The target is Gar1, an H/ACA RNA-protein complex protein from TACK group archaea: MKKLGIVLHKAKSGNIVVKGTEFFKPSLQVYDEKGKRVGFVIETFGPVASPYILVKPTTDRVRKLIGKTLYVKEVADSVEGKGN

The starting binder is a nanobody, numbered sequentially along its chain: QVQLVESGGGLVQAGGSLRLACIASGRTLSTYHVAWFRQAPGKEREFVAAIIASVDLTYYGESVKGRFTISRDNAKNTVYLQMNRLKPEDTAVYFCAARPPGSGPDDTPEYYRFWGQGTQVTVSS

The site centers on a Gar1 strand, Glu43 to Phe45, and the loop that follows, Gly46 to Val48. The nanobody's CDR3 runs alongside, making backbone hydrogen bonds. CDR2 covers a neighboring patch that includes Gar1's His9, Val17, Phe45 and Tyr52, while His33 of CDR1 also meets Phe45. All structures and effects here come from comparing computed models of the interface, and none is measured.

## Design 1: Ser54→Ala + Tyr59→Phe + Gly102→Thr

In the nanobody, Ser54 grazes Gar1's Ala11 and Lys12, Tyr59 lies against its Gly46, Pro47 and Tyr52, and Gly102 makes a backbone hydrogen bond to its Glu43.

The combination is predicted to be neutral, so the starting design remains the running best. Ala54 and Phe59 keep the old contacts, while Thr102 only brushes Glu43. The ring at 59 seems to matter more than its hydroxyl, though opposing effects could be canceling.

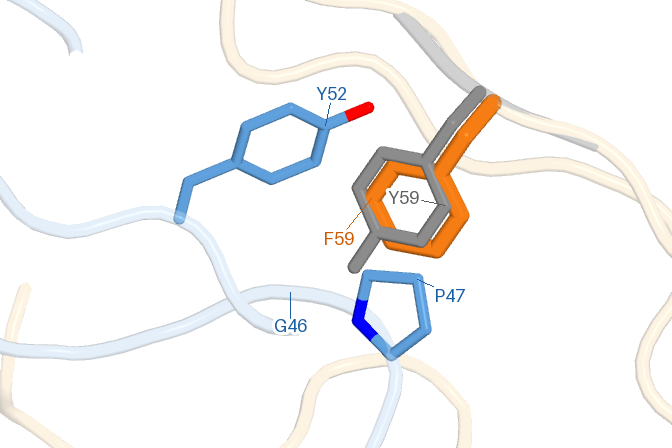
Tyr59→Phe beside Gar1's Gly46, Pro47 and Tyr52, with the old side chain gray, the new one orange and the target blue. Here and below, any dashes link polar atoms that lie close in one sampled model; only those that persist from model to model count as bonds in the text.

## Design 2: Val55→Pro + Asp56→Leu + Gly104→Lys

Val55 touches Gar1's Ala11, Phe45 and Leu54. Both it and Asp56 hydrogen-bond through backbone to Gar1's His9, and Asp56 also bonds to the Lys12 backbone. Gly104 pairs backbone to backbone with the target's Thr44.

Predicted affinity falls. Lys104 keeps its pairing, but Pro55 loses His9 and Ala11, and Leu56 has no lasting contact. The lost CDR2 hydrogen bonds may contribute, as may the added bulk at 104.

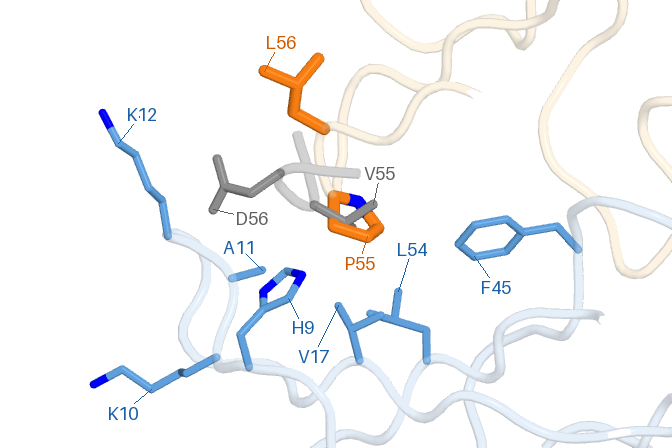
Val55→Pro + Asp56→Leu near Gar1's His9, Ala11, Lys12, Phe45 and Leu54.

## Design 3: Ser54→Gly + Gly104→Tyr + Arg113→Glu

Ser54 sits at the fringe of the site, Gly104 pairs with Gar1's Thr44, and Arg113 makes no consistent contact.

The calculation disfavors this set. Tyr104 preserves the pairing and the nanobody's His33 gains a hydrogen bond to Gar1's Glu43, but CDR2 loosens around the target's His9. No single change can be blamed.

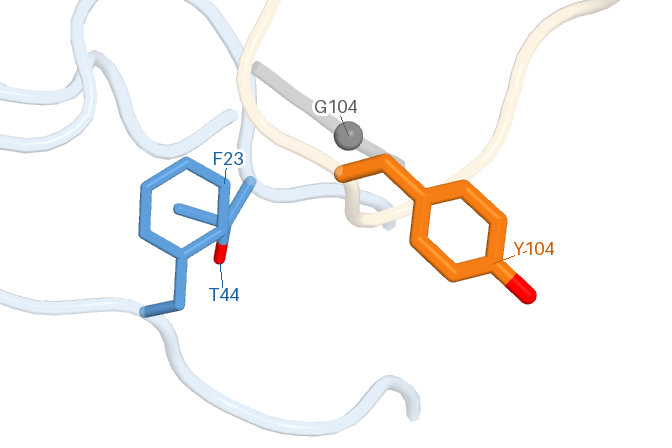
Gly104→Tyr with Gar1's Phe23 and Thr44.

## Design 4: Asp56→Leu + Asp106→Asn + Asp107→Ile

Asp56 engages Gar1's His9 and Lys12. In CDR3, Asp106 hydrogen-bonds to the backbone of Gar1's Gly46, while Asp107 rests on Pro47 and bonds to the Val48 backbone.

Predicted affinity falls sharply, and the model cannot place the nanobody reliably. Leucine and isoleucine side chains cannot hydrogen-bond, so the loss of polar anchors in two loops is a plausible cause.

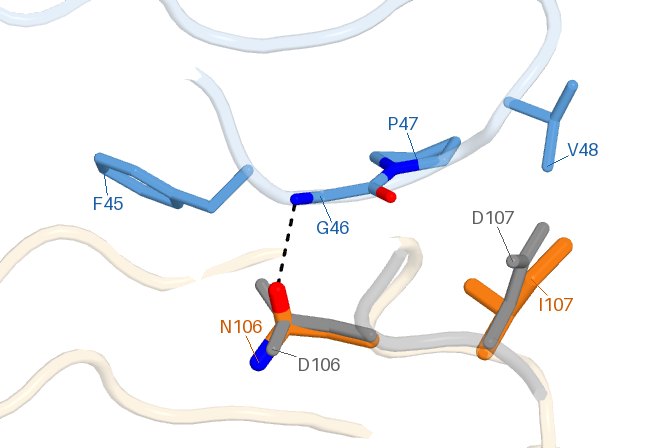
Asp106→Asn + Asp107→Ile by Gar1's Phe45, Gly46, Pro47 and Val48.

## Design 5: Tyr59→Ser + Asp107→Phe

Tyr59 and Asp107 both touch Gar1's Pro47, one from CDR2 and the other from CDR3.

The pair is predicted to be strongly deleterious, again with no trustworthy binding pose. Serine removes a broad ring and phenylalanine removes a hydrogen-bonding group, probably undermining both holds on this target loop.

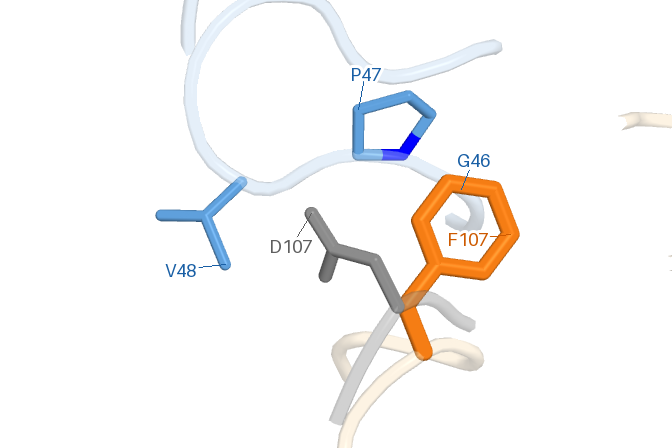
Asp107→Phe beside Gar1's Gly46, Pro47 and Val48.

## Design 6: Asp106→Asn

Asp106 nestles against Gar1's Gly46 and hydrogen-bonds to its backbone.

On its own, the swap lowers predicted affinity. Asn106 keeps those interactions, the nanobody's Tyr59 adds a bond to Gly46, and its Asp56 stops leaning on Gar1's His9. These small shifts do not clearly explain the drop.

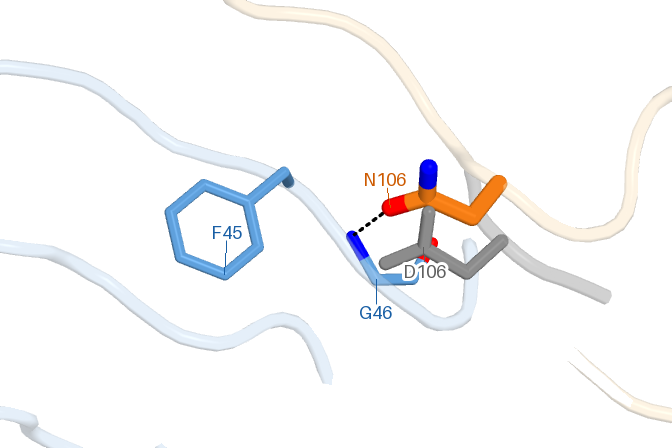
Asp106→Asn with Gar1's Phe45 and Gly46.

## Design 7: Gly102→Leu + Asp106→Tyr

Gly102 and Asp106 hold the two ends of the CDR3 stretch that follows Gar1 from Glu43 to Gly46.

This design is heavily disfavored by the calculation, and no convincing pose emerges. Two large side chains may simply not fit where the backbones approach so closely.

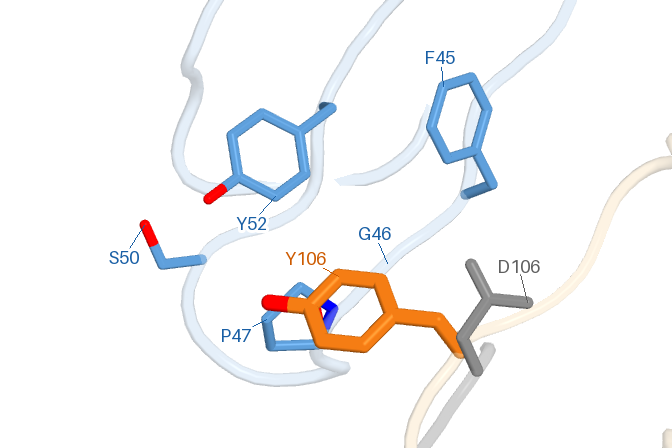
Asp106→Tyr, laid onto the earlier design's pose, among Gar1's Phe45, Gly46, Pro47, Ser50 and Tyr52.

## Design 8: Pro105→Tyr

Pro105, in CDR3, touches Gar1's Phe23 and Val48.

Predicted affinity rises, and this becomes the running best. Tyr105 keeps Val48 and reaches the target's Pro51, while the nanobody's Ser103 takes over the contact with Phe23. A broad ring likely covers these nonpolar loop residues better than a compact proline.

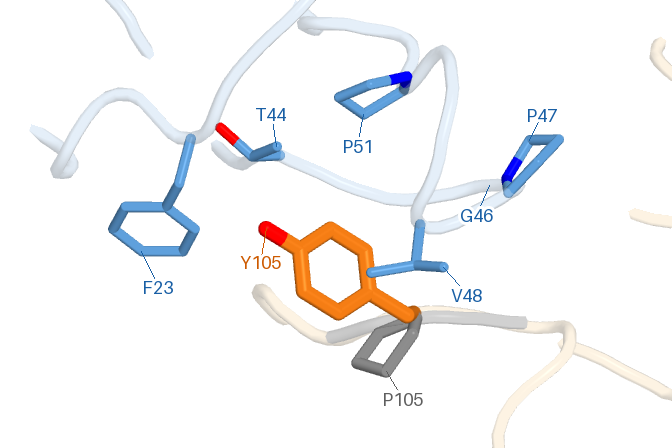
Pro105→Tyr among Gar1's Phe23, Val48 and Pro51.

## Design 9: Asp107→Met

Asp107 contacts Gar1's Pro47 and accepts a hydrogen bond from the Val48 backbone.

Methionine is predicted to be deleterious. It still touches Pro47, but the bond to Val48 disappears, and the nanobody's Tyr105 slips off Gar1's Pro51. This suggests that nonpolar contact cannot replace the hydrogen bond, in keeping with the designs carrying isoleucine or phenylalanine here.

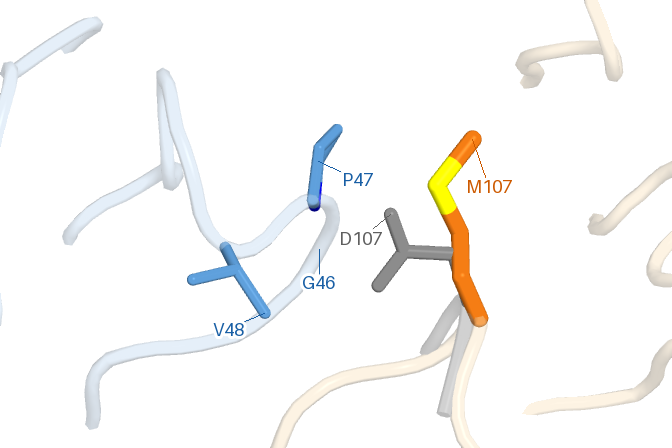
Asp107→Met next to Gar1's Gly46, Pro47 and Val48.

## Design 10: Ile52→Pro + Tyr59→Trp

The nanobody's Ile52 sits on Gar1's Phe45, and its Tyr59 covers the target's Gly46, Pro47 and Tyr52.

The calculation favors the pair, and both changes join the running best. Pro52 stays on Phe45, and Trp59 adds Phe45 to the three residues tyrosine reached. Meanwhile the nanobody's Val55 lets go of Gar1's His9 and Leu54, and Tyr105 leaves Pro51. The larger ring may outweigh those losses, but proline could also help by stiffening CDR2.

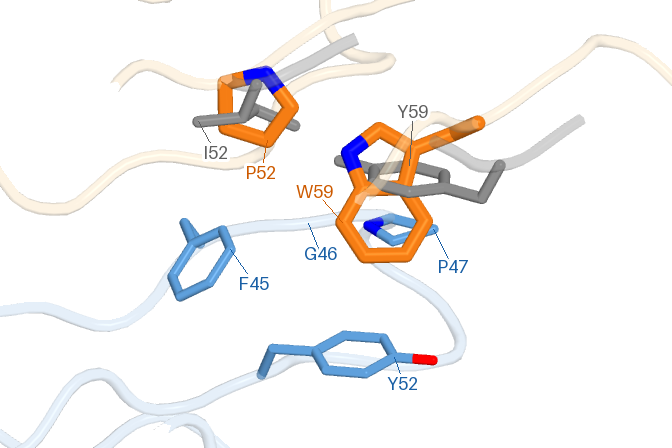
Ile52→Pro + Tyr59→Trp against Gar1's Phe45, Gly46, Pro47 and Tyr52.

## Design 11: Tyr105→Pro

Tyr105 now touches only Gar1's Val48, and this change restores the original residue.

Predicted affinity drops steeply. Pro105 regains the target's Phe23, while the nanobody's Ser103 trades that contact for a bond to Gar1's Phe24 backbone. Tyrosine's advantage therefore seems not to depend on Pro51, and may lie in how it covers Val48 or shapes CDR3.

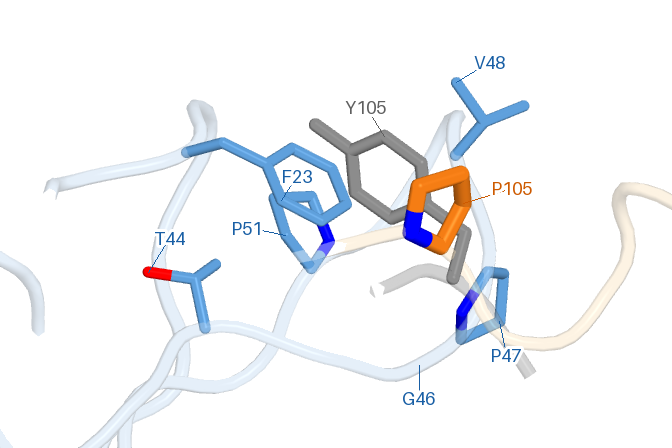
Tyr105→Pro with Gar1's Phe23, Val48 and Pro51.

## Design 12: Leu57→Phe

Leu57, in CDR2, lies against Gar1's Phe45 and Tyr52.

The change is disfavored by the calculation. Phe57 keeps Tyr52 and reaches Gar1's His9 and Val17, but leaves Phe45, and the nanobody's Ser54 gains a bond to Glu43. Contact with the central Phe45 may be worth more than these additions.

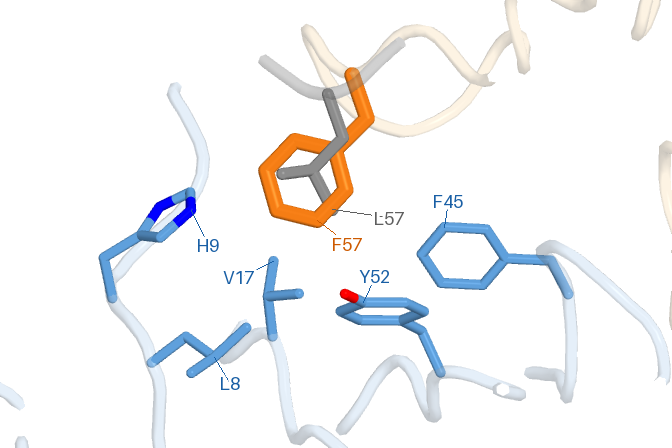
Leu57→Phe among Gar1's His9, Val17, Phe45 and Tyr52.

## Design 13: Gly104→Val + Asp106→Glu

Gly104 and Asp106 pair with the backbone of Gar1's Thr44 and Gly46, respectively.

Together the changes are predicted to be highly deleterious. Both pairings survive, but a hydrogen bond the running best makes between its His33 and Gar1's Glu43 is lost. A branched residue at 104 or a longer one at 106 may strain the fit.

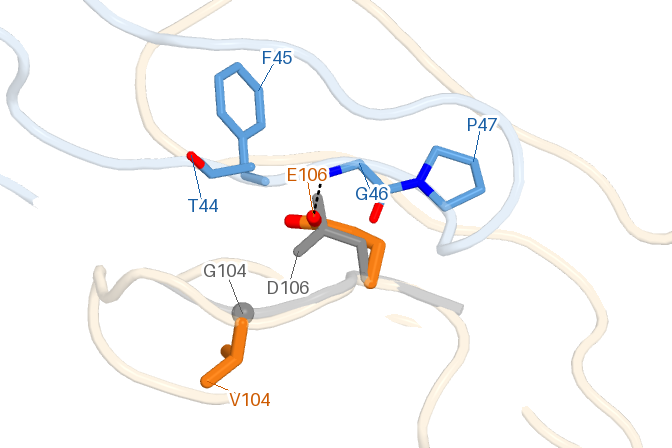
Gly104→Val + Asp106→Glu along Gar1's Thr44, Phe45, Gly46 and Pro47.

## Design 14: Thr28→Pro + Asp106→Asn + Thr108→Ile

Thr28, in CDR1, has no regular contact with the target. Asp106 bonds to Gar1's Gly46, and Thr108 just skims Val48.

This trio is predicted to be beneficial and is carried into the running best. Ile108 now packs against Val48, Asn106 keeps the Gly46 bonds, and Pro28 stays clear of Gar1. The new hydrophobic contact is an appealing explanation, since Asn106 alone was disfavored earlier, but none of the three is isolated in this background.

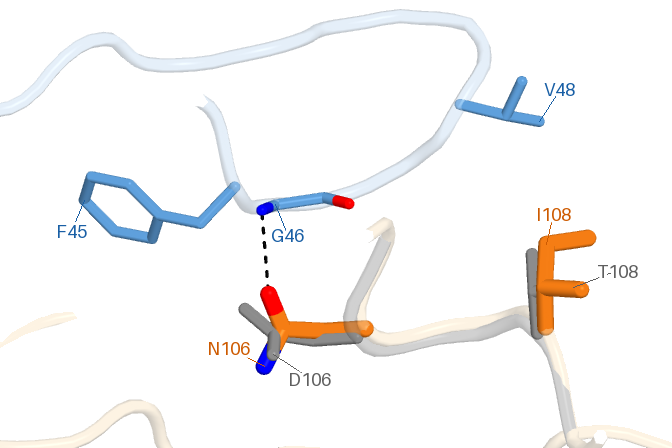
Asp106→Asn + Thr108→Ile near Gar1's Phe45, Gly46 and Val48.

## Design 15: Gly104→Asp

Gly104 meets Gar1's Thr44 through backbone alone.

Predicted affinity falls a long way. The pairing persists, and the nanobody's Ser103 and Tyr105 pick up Gar1's Pro26 and Pro47, respectively, but His33 loses its bond to the target's Glu43. Designs with lysine, tyrosine or valine here also fared worse, alongside other changes, so the position may need glycine's small size or flexibility.

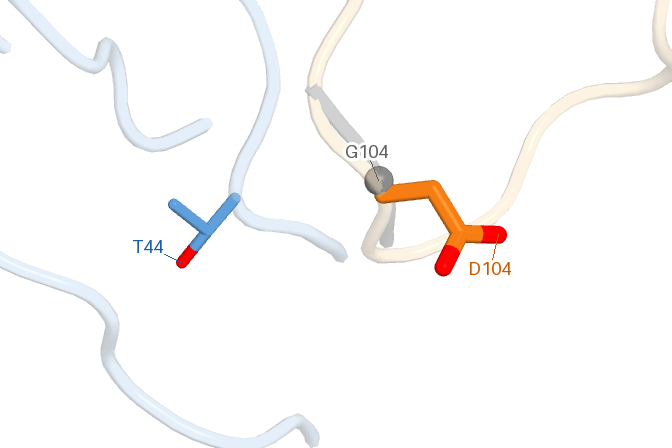
Gly104→Asp opposite Gar1's Thr44.

## Design 16: Tyr105→Lys

Tyr105 rests on Gar1's Val48, with the neighboring Ser103 against the target's Phe23.

The calculation disfavors lysine. Like proline, it touches both Phe23 and Val48, and Ser103 loses its Phe23 contact. A flexible, charged chain probably suits this nonpolar surface less well than a ring.

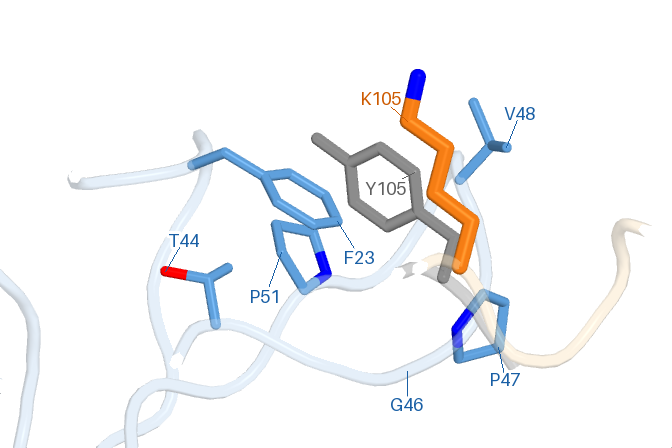
Tyr105→Lys beside Gar1's Phe23, Val48 and Pro51.

## What Gar1 wants from a binder

The best overall is design 14, which carries Thr28→Pro + Ile52→Pro + Tyr59→Trp + Pro105→Tyr + Asp106→Asn + Thr108→Ile. Its interface is modeled with confidence, and its predicted binding is far better than at the start.

Its sequence is: QVQLVESGGGLVQAGGSLRLACIASGRPLSTYHVAWFRQAPGKEREFVAAIPASVDLTWYGESVKGRFTISRDNAKNTVYLQMNRLKPEDTAVYFCAARPPGSGYNDIPEYYRFWGQGTQVTVSS

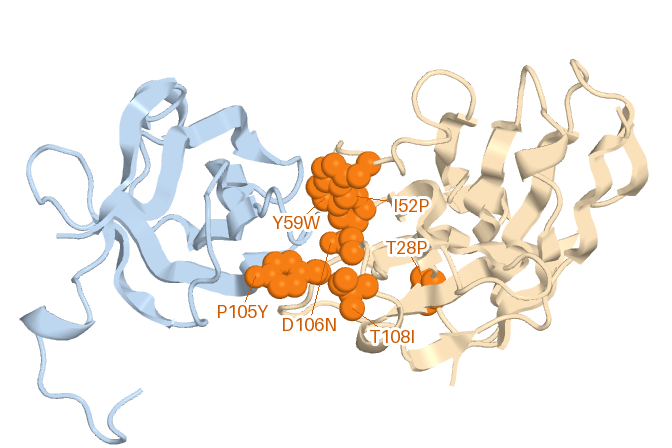
The final complex, with Gar1 pale blue, the nanobody pale orange and side chains that differ from the start as orange spheres.

The predictions favor a CDR3 that follows Gar1's backbone closely from Glu43 to Val48. That means glycine at nanobody position 104, a short polar residue at 106, and aspartate at 107 to bond with the Val48 backbone.

Around those hydrogen bonds, the models favor nonpolar cover. Tyr105 has the clearest individual support and shares Gar1's Val48 with Ile108. A large aromatic at 59 spans the target's Phe45, Gly46, Pro47 and Tyr52, with leucine preferred to phenylalanine nearby at 57. Trp59, Ile108 and the two new prolines are supported only in combination.

The calculations argue against a side chain at 104, bulk at 106, a nonpolar residue at 107, and proline or lysine at 105. They also suggest caution about merely adding contacts, since several designs touch new parts of Gar1 yet lose predicted affinity.